The target is a cupredoxin domain-containing protein from Sphingomonadales.

Target sequence: MRKFTLLAALAAVVGPAQAQDPWAGAQIVQVRLSSFDFDPHDIVLPAGRPMVLRLHNASGGGHNFAARDFFRAAQVRPADQVKVVNGAVEVRGGTTVDVALVPAAGRYRLRCTHTFHTALGMSGSILVR

Starting binder sequence: DKEKEKFLKLMSKAFEVFLKEYKEKGLSDEYVKIFSKEMKRSLINFLNGSKQEIKILEDFLKN

All structures and effects on binding described here are computed predictions, and none has been measured.

The first design changes the binder by L27F, at a loop leucine that rests against target Leu120. It ranks about level with the parent sequence, and the change is not kept. Phe27 touches the same residue and no other, so the larger ring seems to add little.

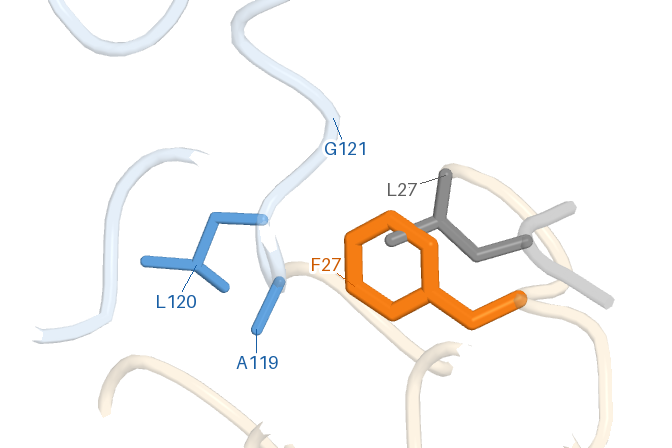
L27F beside target Ala119, Leu120 and Gly121, with the old side chain gray, the new one orange and target residues blue. Dashes in these pictures mark polar contacts in a single prediction; the text follows the consensus of the predictions, so the two can differ.

N63H replaces the binder's C-terminal asparagine, which hydrogen-bonds to target Ser35, Ser59 and His63 and contacts Ser35, Phe36 and Gly61. Predicted binding is weaker. The histidine still lies against Ser35 and Phe36 and bonds to both serines through its backbone, but loses target His63 and Gly61. Binder Ala14 and Asp59 also lose their contacts. The compact amide probably fits this polar site better than a ring.

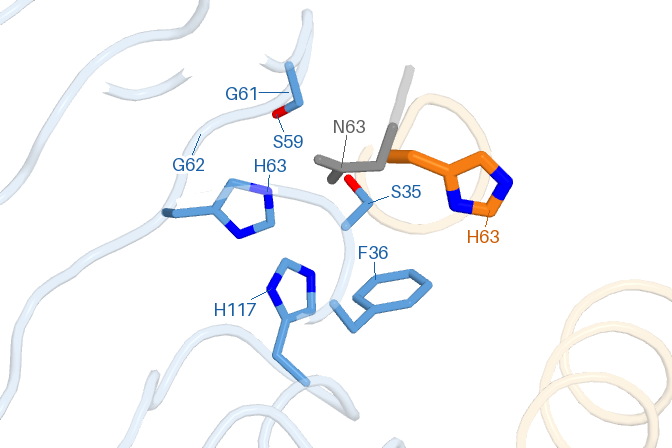
N63H near target Ser35, Phe36, Ser59 and His63.

In helix 2 of the binder, F35I exchanges a ring that lies against target Phe116, Ala119 and Leu120. This design ranks far worse. Ile35 reaches only Ala119, and binder Ala14 parts from target Phe116. Isoleucine is hydrophobic, but apparently too short to span the three residues.

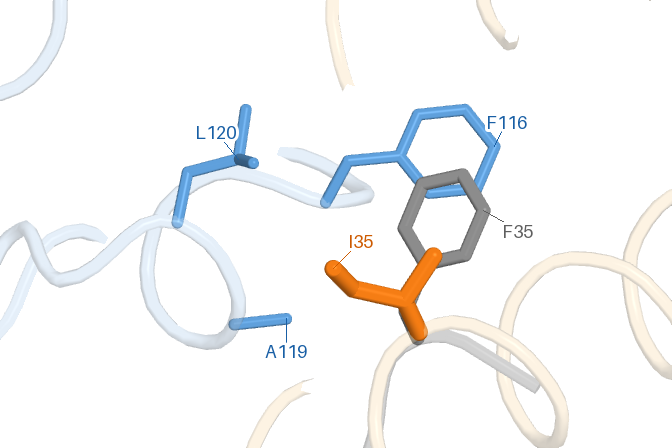
F35I with target Phe116, Ala119 and Leu120.

E21D shortens a glutamate in binder helix 1 that contacts target Phe36 and Leu120. Predicted binding is much weaker. Asp21 retains only Leu120, while binder Val17 and Lys25 lose target Phe36 and binder Leu27 loses Leu120. Since the charge is unchanged, the likely causes are reduced reach and aspartate's poorer fit to a helix.

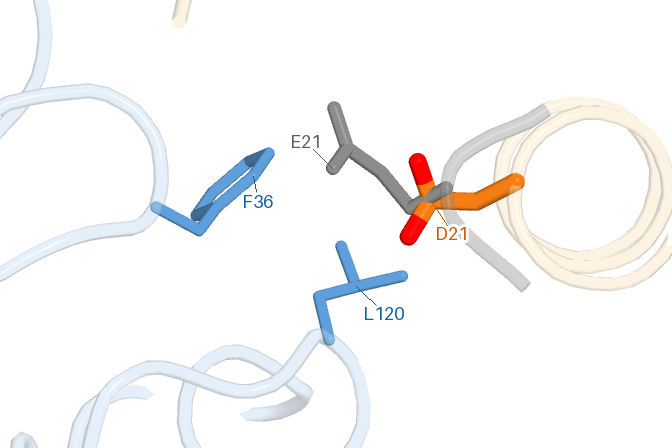
E21D with target Phe36 and Leu120.

Y31L alters a tyrosine in binder helix 2 that covers target Thr118, Ala119 and Gly121. The design ranks worse than the parent sequence. Leu31 touches Ala119 alone, and binder Asp59 loses target Gly61. A branched aliphatic group may be a poor substitute for a flat, polar ring here.

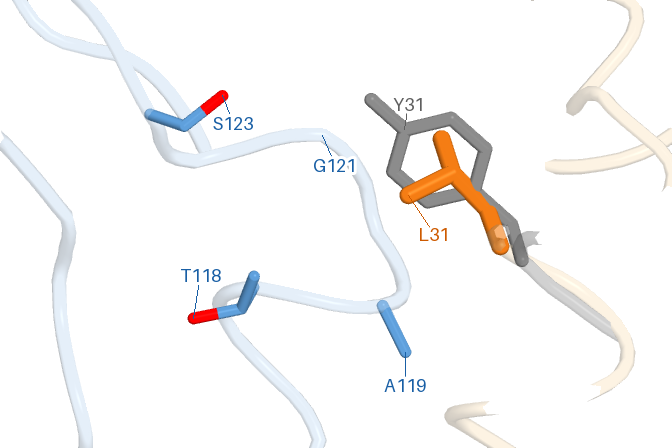
Y31L near target Thr118, Ala119 and Gly121.

Y31H puts histidine in place of the same tyrosine, again over target Thr118, Ala119 and Gly121. Predicted binding is stronger, and this design becomes the parent sequence. His31 contacts only Ala119, just as leucine does, so its own contacts do not explain the gain. A small polar ring may suit this position, and touching Thr118 and Gly121 appears dispensable.

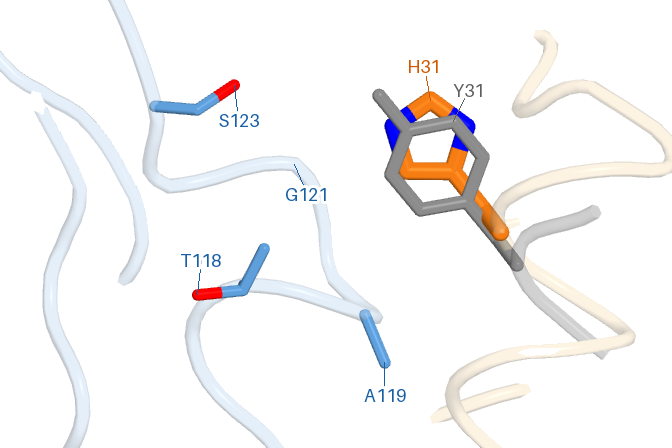
Y31H near target Thr118, Ala119 and Gly121.

F60W enlarges a ring in binder helix 3 that sits among target Phe36, Phe116, His117 and Leu120. It ranks far below the new parent sequence. No reliable binding arrangement emerges, which suggests that the space between these residues cannot accommodate an indole.

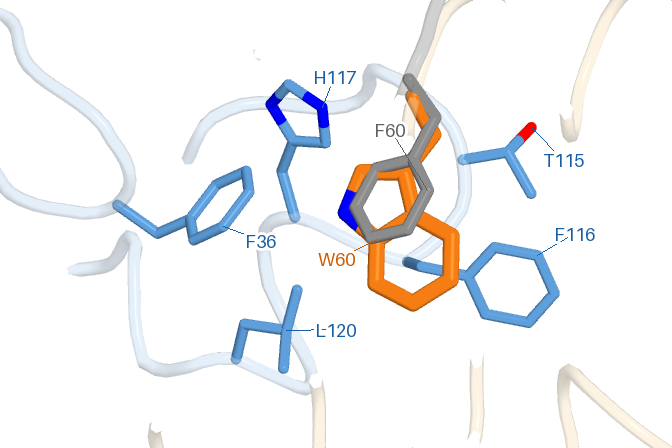
F60W among target Phe36, Phe116, His117 and Leu120.

F60L places a smaller side chain among the same four target residues. Predicted binding is weaker. Leu60 keeps Phe36 and Phe116 but falls short of His117 and Leu120. Binder Val17 picks up target Leu120, whereas binder Phe35 loses it and binder Ala14 loses Phe116. Leucine seems to underfill a site that tryptophan overfills.

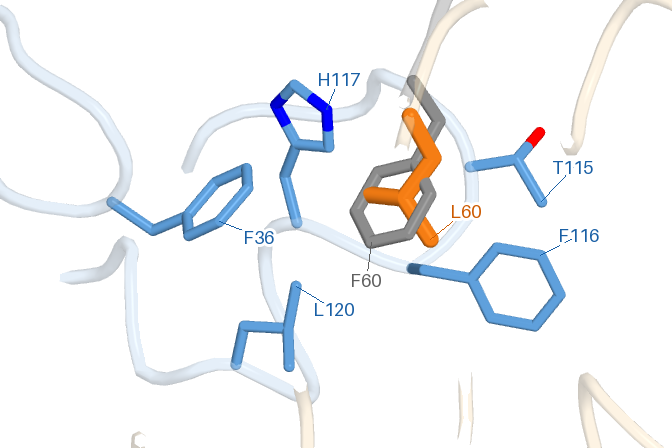
F60L among target Phe36, Phe116, His117 and Leu120.

With F35L, leucine replaces the binder ring that bridges target Phe116, Ala119 and Leu120. The design ranks far worse, and its position on the target is uncertain. As with isoleucine, an aliphatic group probably cannot supply the broad face of phenylalanine.

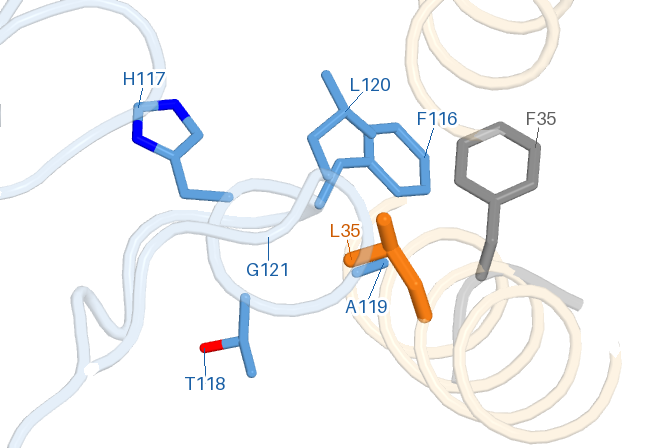
F35L, overlaid on the parent's pose, with target Phe116, Ala119 and Leu120.

A14G removes a methyl group in binder helix 1 that touches target Phe116. Predicted binding is much weaker. Gly14 makes no consistent contact with the target. The methyl likely completes the hydrophobic enclosure of Phe116, and glycine may also loosen the helix.

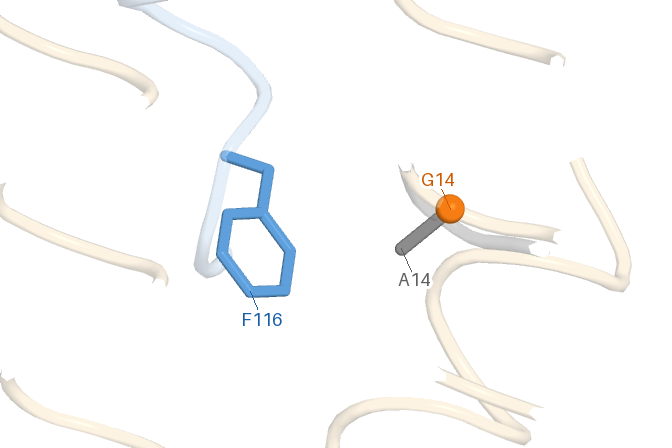
A14G beside target Phe116.

One turn along that helix, F18N replaces a binder phenylalanine resting on target Leu120. This design ranks far worse, and no dependable complex is predicted. A small polar amide is presumably unable to cover the leucine, and losing the ring may disturb the binder's own core as well.

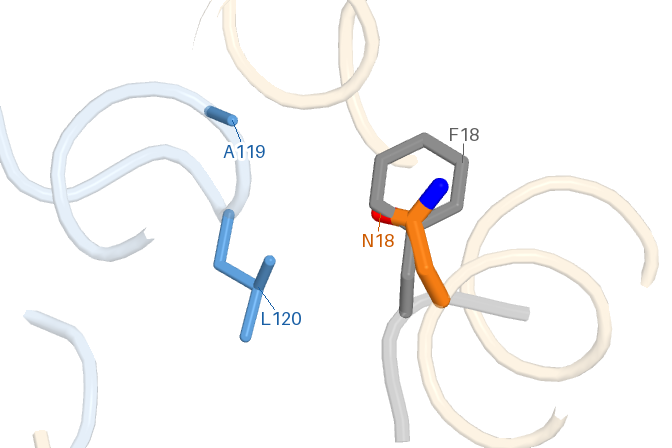
F18N, overlaid on the parent's pose, with target Ala119 and Leu120.

F35N introduces an amide where the binder's ring meets target Phe116, Ala119 and Leu120. Predicted binding is far weaker. Asn35 touches only Ala119, and binder Ala14 loses target Phe116, as happens with isoleucine. Polar and nonpolar replacements both fare badly, pointing to the size and shape of the ring as the requirement.

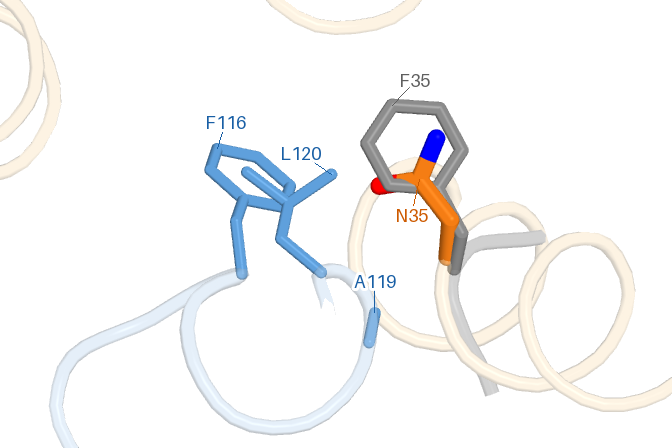
F35N with target Phe116, Ala119 and Leu120.

E21R reverses the charge of the binder glutamate lying against target Phe36 and Leu120. The design ranks better and becomes the parent sequence, now carrying both Y31H and E21R. Arg21 retains both contacts, hydrogen-bonds to the backbone of each residue and forms a salt bridge with target Asp37. Binder Lys25 gives up those two backbone bonds, and binder Asn63 loses target Gly61. Arginine likely succeeds because its long stem covers the hydrophobic pair while its positive tip reaches backbone carbonyls and an acidic side chain.

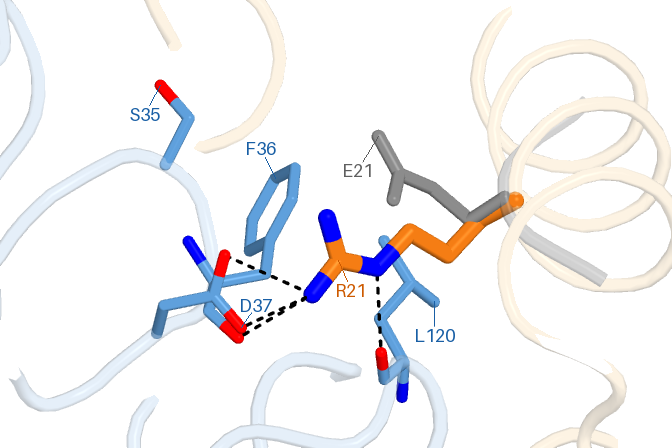
E21R with target Phe36, Asp37 and Leu120.

N63F changes the binder's last residue, which in this parent touches target Ser35 and Phe36 and hydrogen-bonds to Ser59 and His63. Predicted binding is weaker. The phenylalanine stays against Ser35 and Phe36 but makes neither hydrogen bond, and binder Asp59 and Lys62 lose their hold on the target loop from Gly60 to Gly62. As with histidine, a ring appears to displace the binder's end from its polar partners.

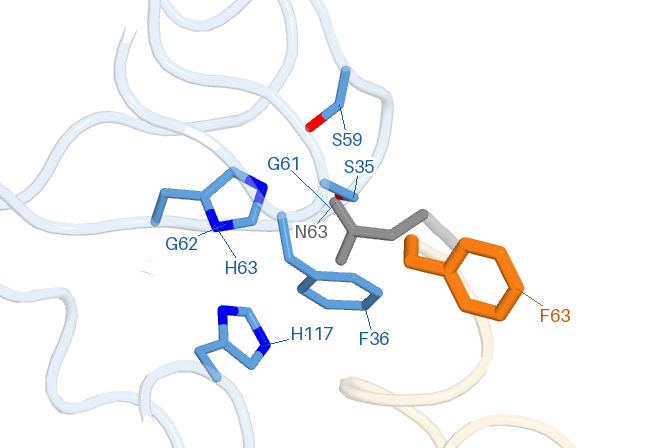
N63F near target Ser35, Phe36, Ser59 and His63.

K62R swaps a lysine in binder helix 3 that touches target Gly60. The ranking is essentially unchanged, and lysine is retained. Arg62 makes the same contact, so either long basic side chain seems adequate.

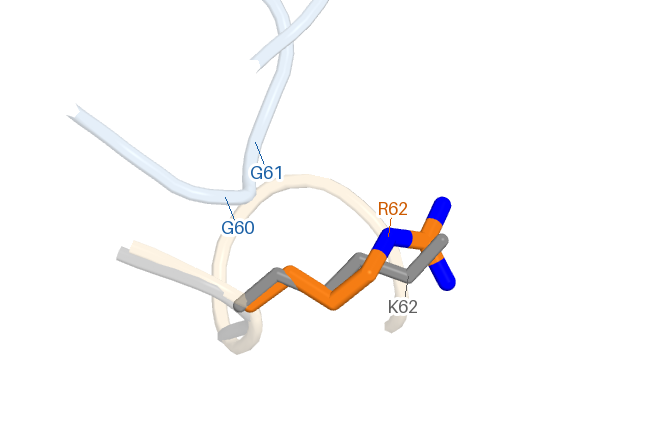
K62R beside target Gly60 and Gly61.

A14I adds bulk to the binder alanine next to target Phe116. It ranks worse than the parent sequence. Ile14 still touches Phe116, but binder Asp59 loses target Gly61. Taken with the glycine result, this suggests a gap that a methyl group fills and a branched side chain crowds.

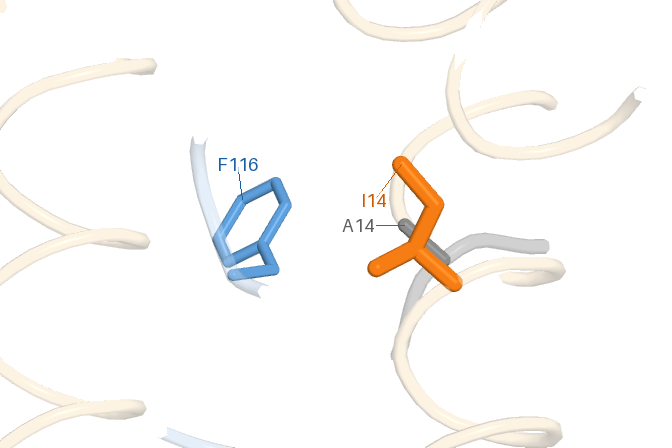
A14I beside target Phe116.

D59Q replaces an aspartate in binder helix 3 that contacts target Gly61 and hydrogen-bonds to the backbone of Gly62. Predicted binding is weaker. Gln59 finds no lasting partner, and three other binder contacts disappear: Phe35 with target Leu120, Lys62 with target Gly60, and the bond from Asn63 to target Ser59. A short carboxylate probably anchors the glycine-rich loop better than a longer, neutral amide.

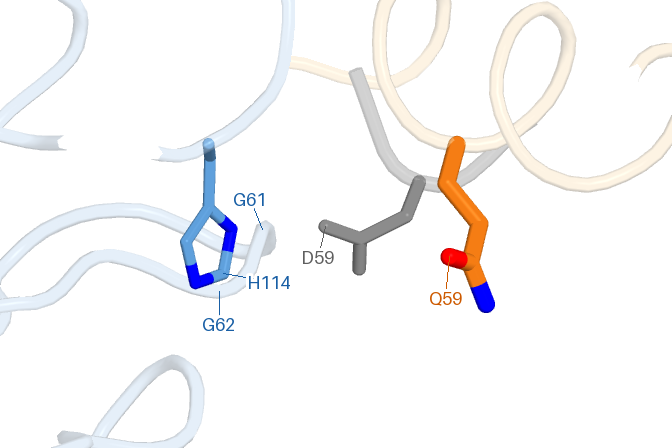
D59Q near target Gly61, Gly62 and His114.

R41K alters an arginine in binder helix 2 that only grazes target Thr115. The design ranks about the same and is not carried forward. Lys41 has no persistent target contact, consistent with a position that contributes little to the interface.

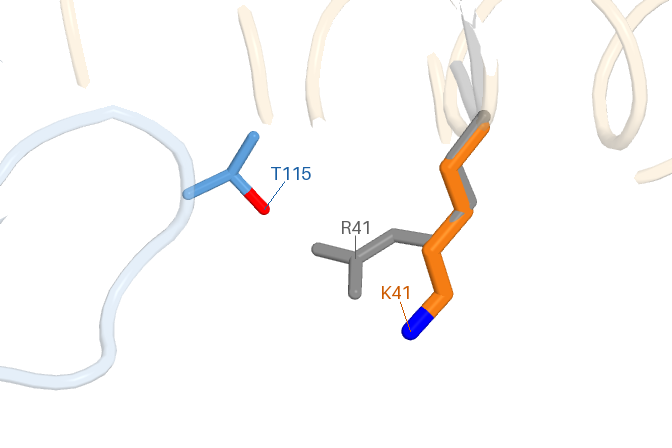
R41K near target Thr115.

R21Y replaces the binder arginine that contacts target Phe36 and Leu120, bonds to their backbones and pairs with Asp37. Predicted binding is much weaker, and the binder cannot be placed with confidence. Tyrosine lacks the positive charge, but glutamate is tolerated here, so the rigid ring probably also fits poorly where a long, flexible chain can lie.

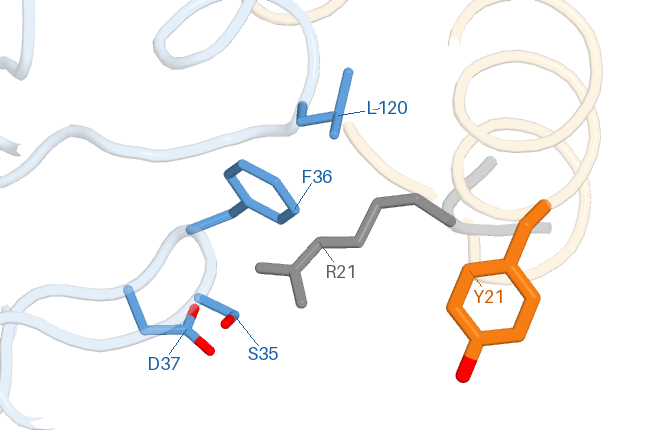
R21Y, overlaid on the parent's pose, with target Phe36, Asp37 and Leu120.

The best design combines E21R and Y31H. It ranks far better than the starting binder, and its interface is predicted with confidence.

Final binder sequence: DKEKEKFLKLMSKAFEVFLKRYKEKGLSDEHVKIFSKEMKRSLINFLNGSKQEIKILEDFLKN

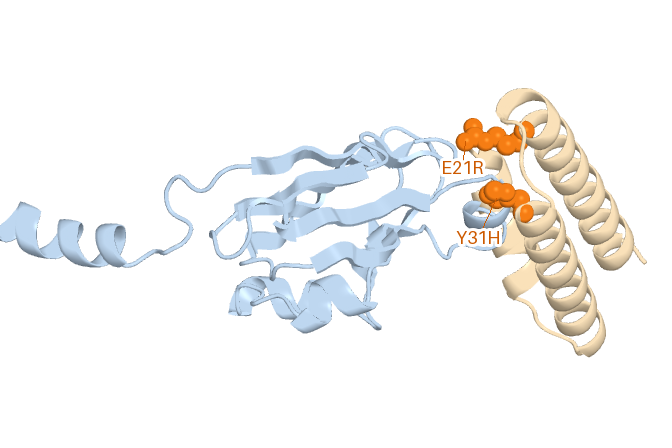
The final complex, with the target pale blue, the binder pale orange and the changed side chains, Arg21 and His31, as orange spheres.

The predictions favor a binder that closely encloses the hydrophobic surface formed by target Phe36, Phe116, Ala119 and Leu120. Phenylalanines at binder positions 18, 35 and 60 carry this interface, with alanine at 14 fitting against Phe116. Binder Ile34, Glu38, Met39, Ile56 and Leu57 also contact the target around Thr115, Phe116 and Ala119, but their preferences are untested.

Around this center, the predictions favor arginine at binder position 21 to engage target Asp37 and the nearby backbone, and histidine at 31 beside target Ala119. Short polar side chains, binder Asp59 and Asn63, suit the target's glycine-rich loop and its flanking Ser59 and His63. Binder positions 27, 41 and 62 tolerate the conservative changes tried, without predicted gain.

The changes to avoid in the binder are smaller or polar replacements for the three phenylalanines, tryptophan at 60, glycine or added bulk at 14, a short acid or an aromatic ring at 21, leucine at 31, glutamine at 59 and rings at 63.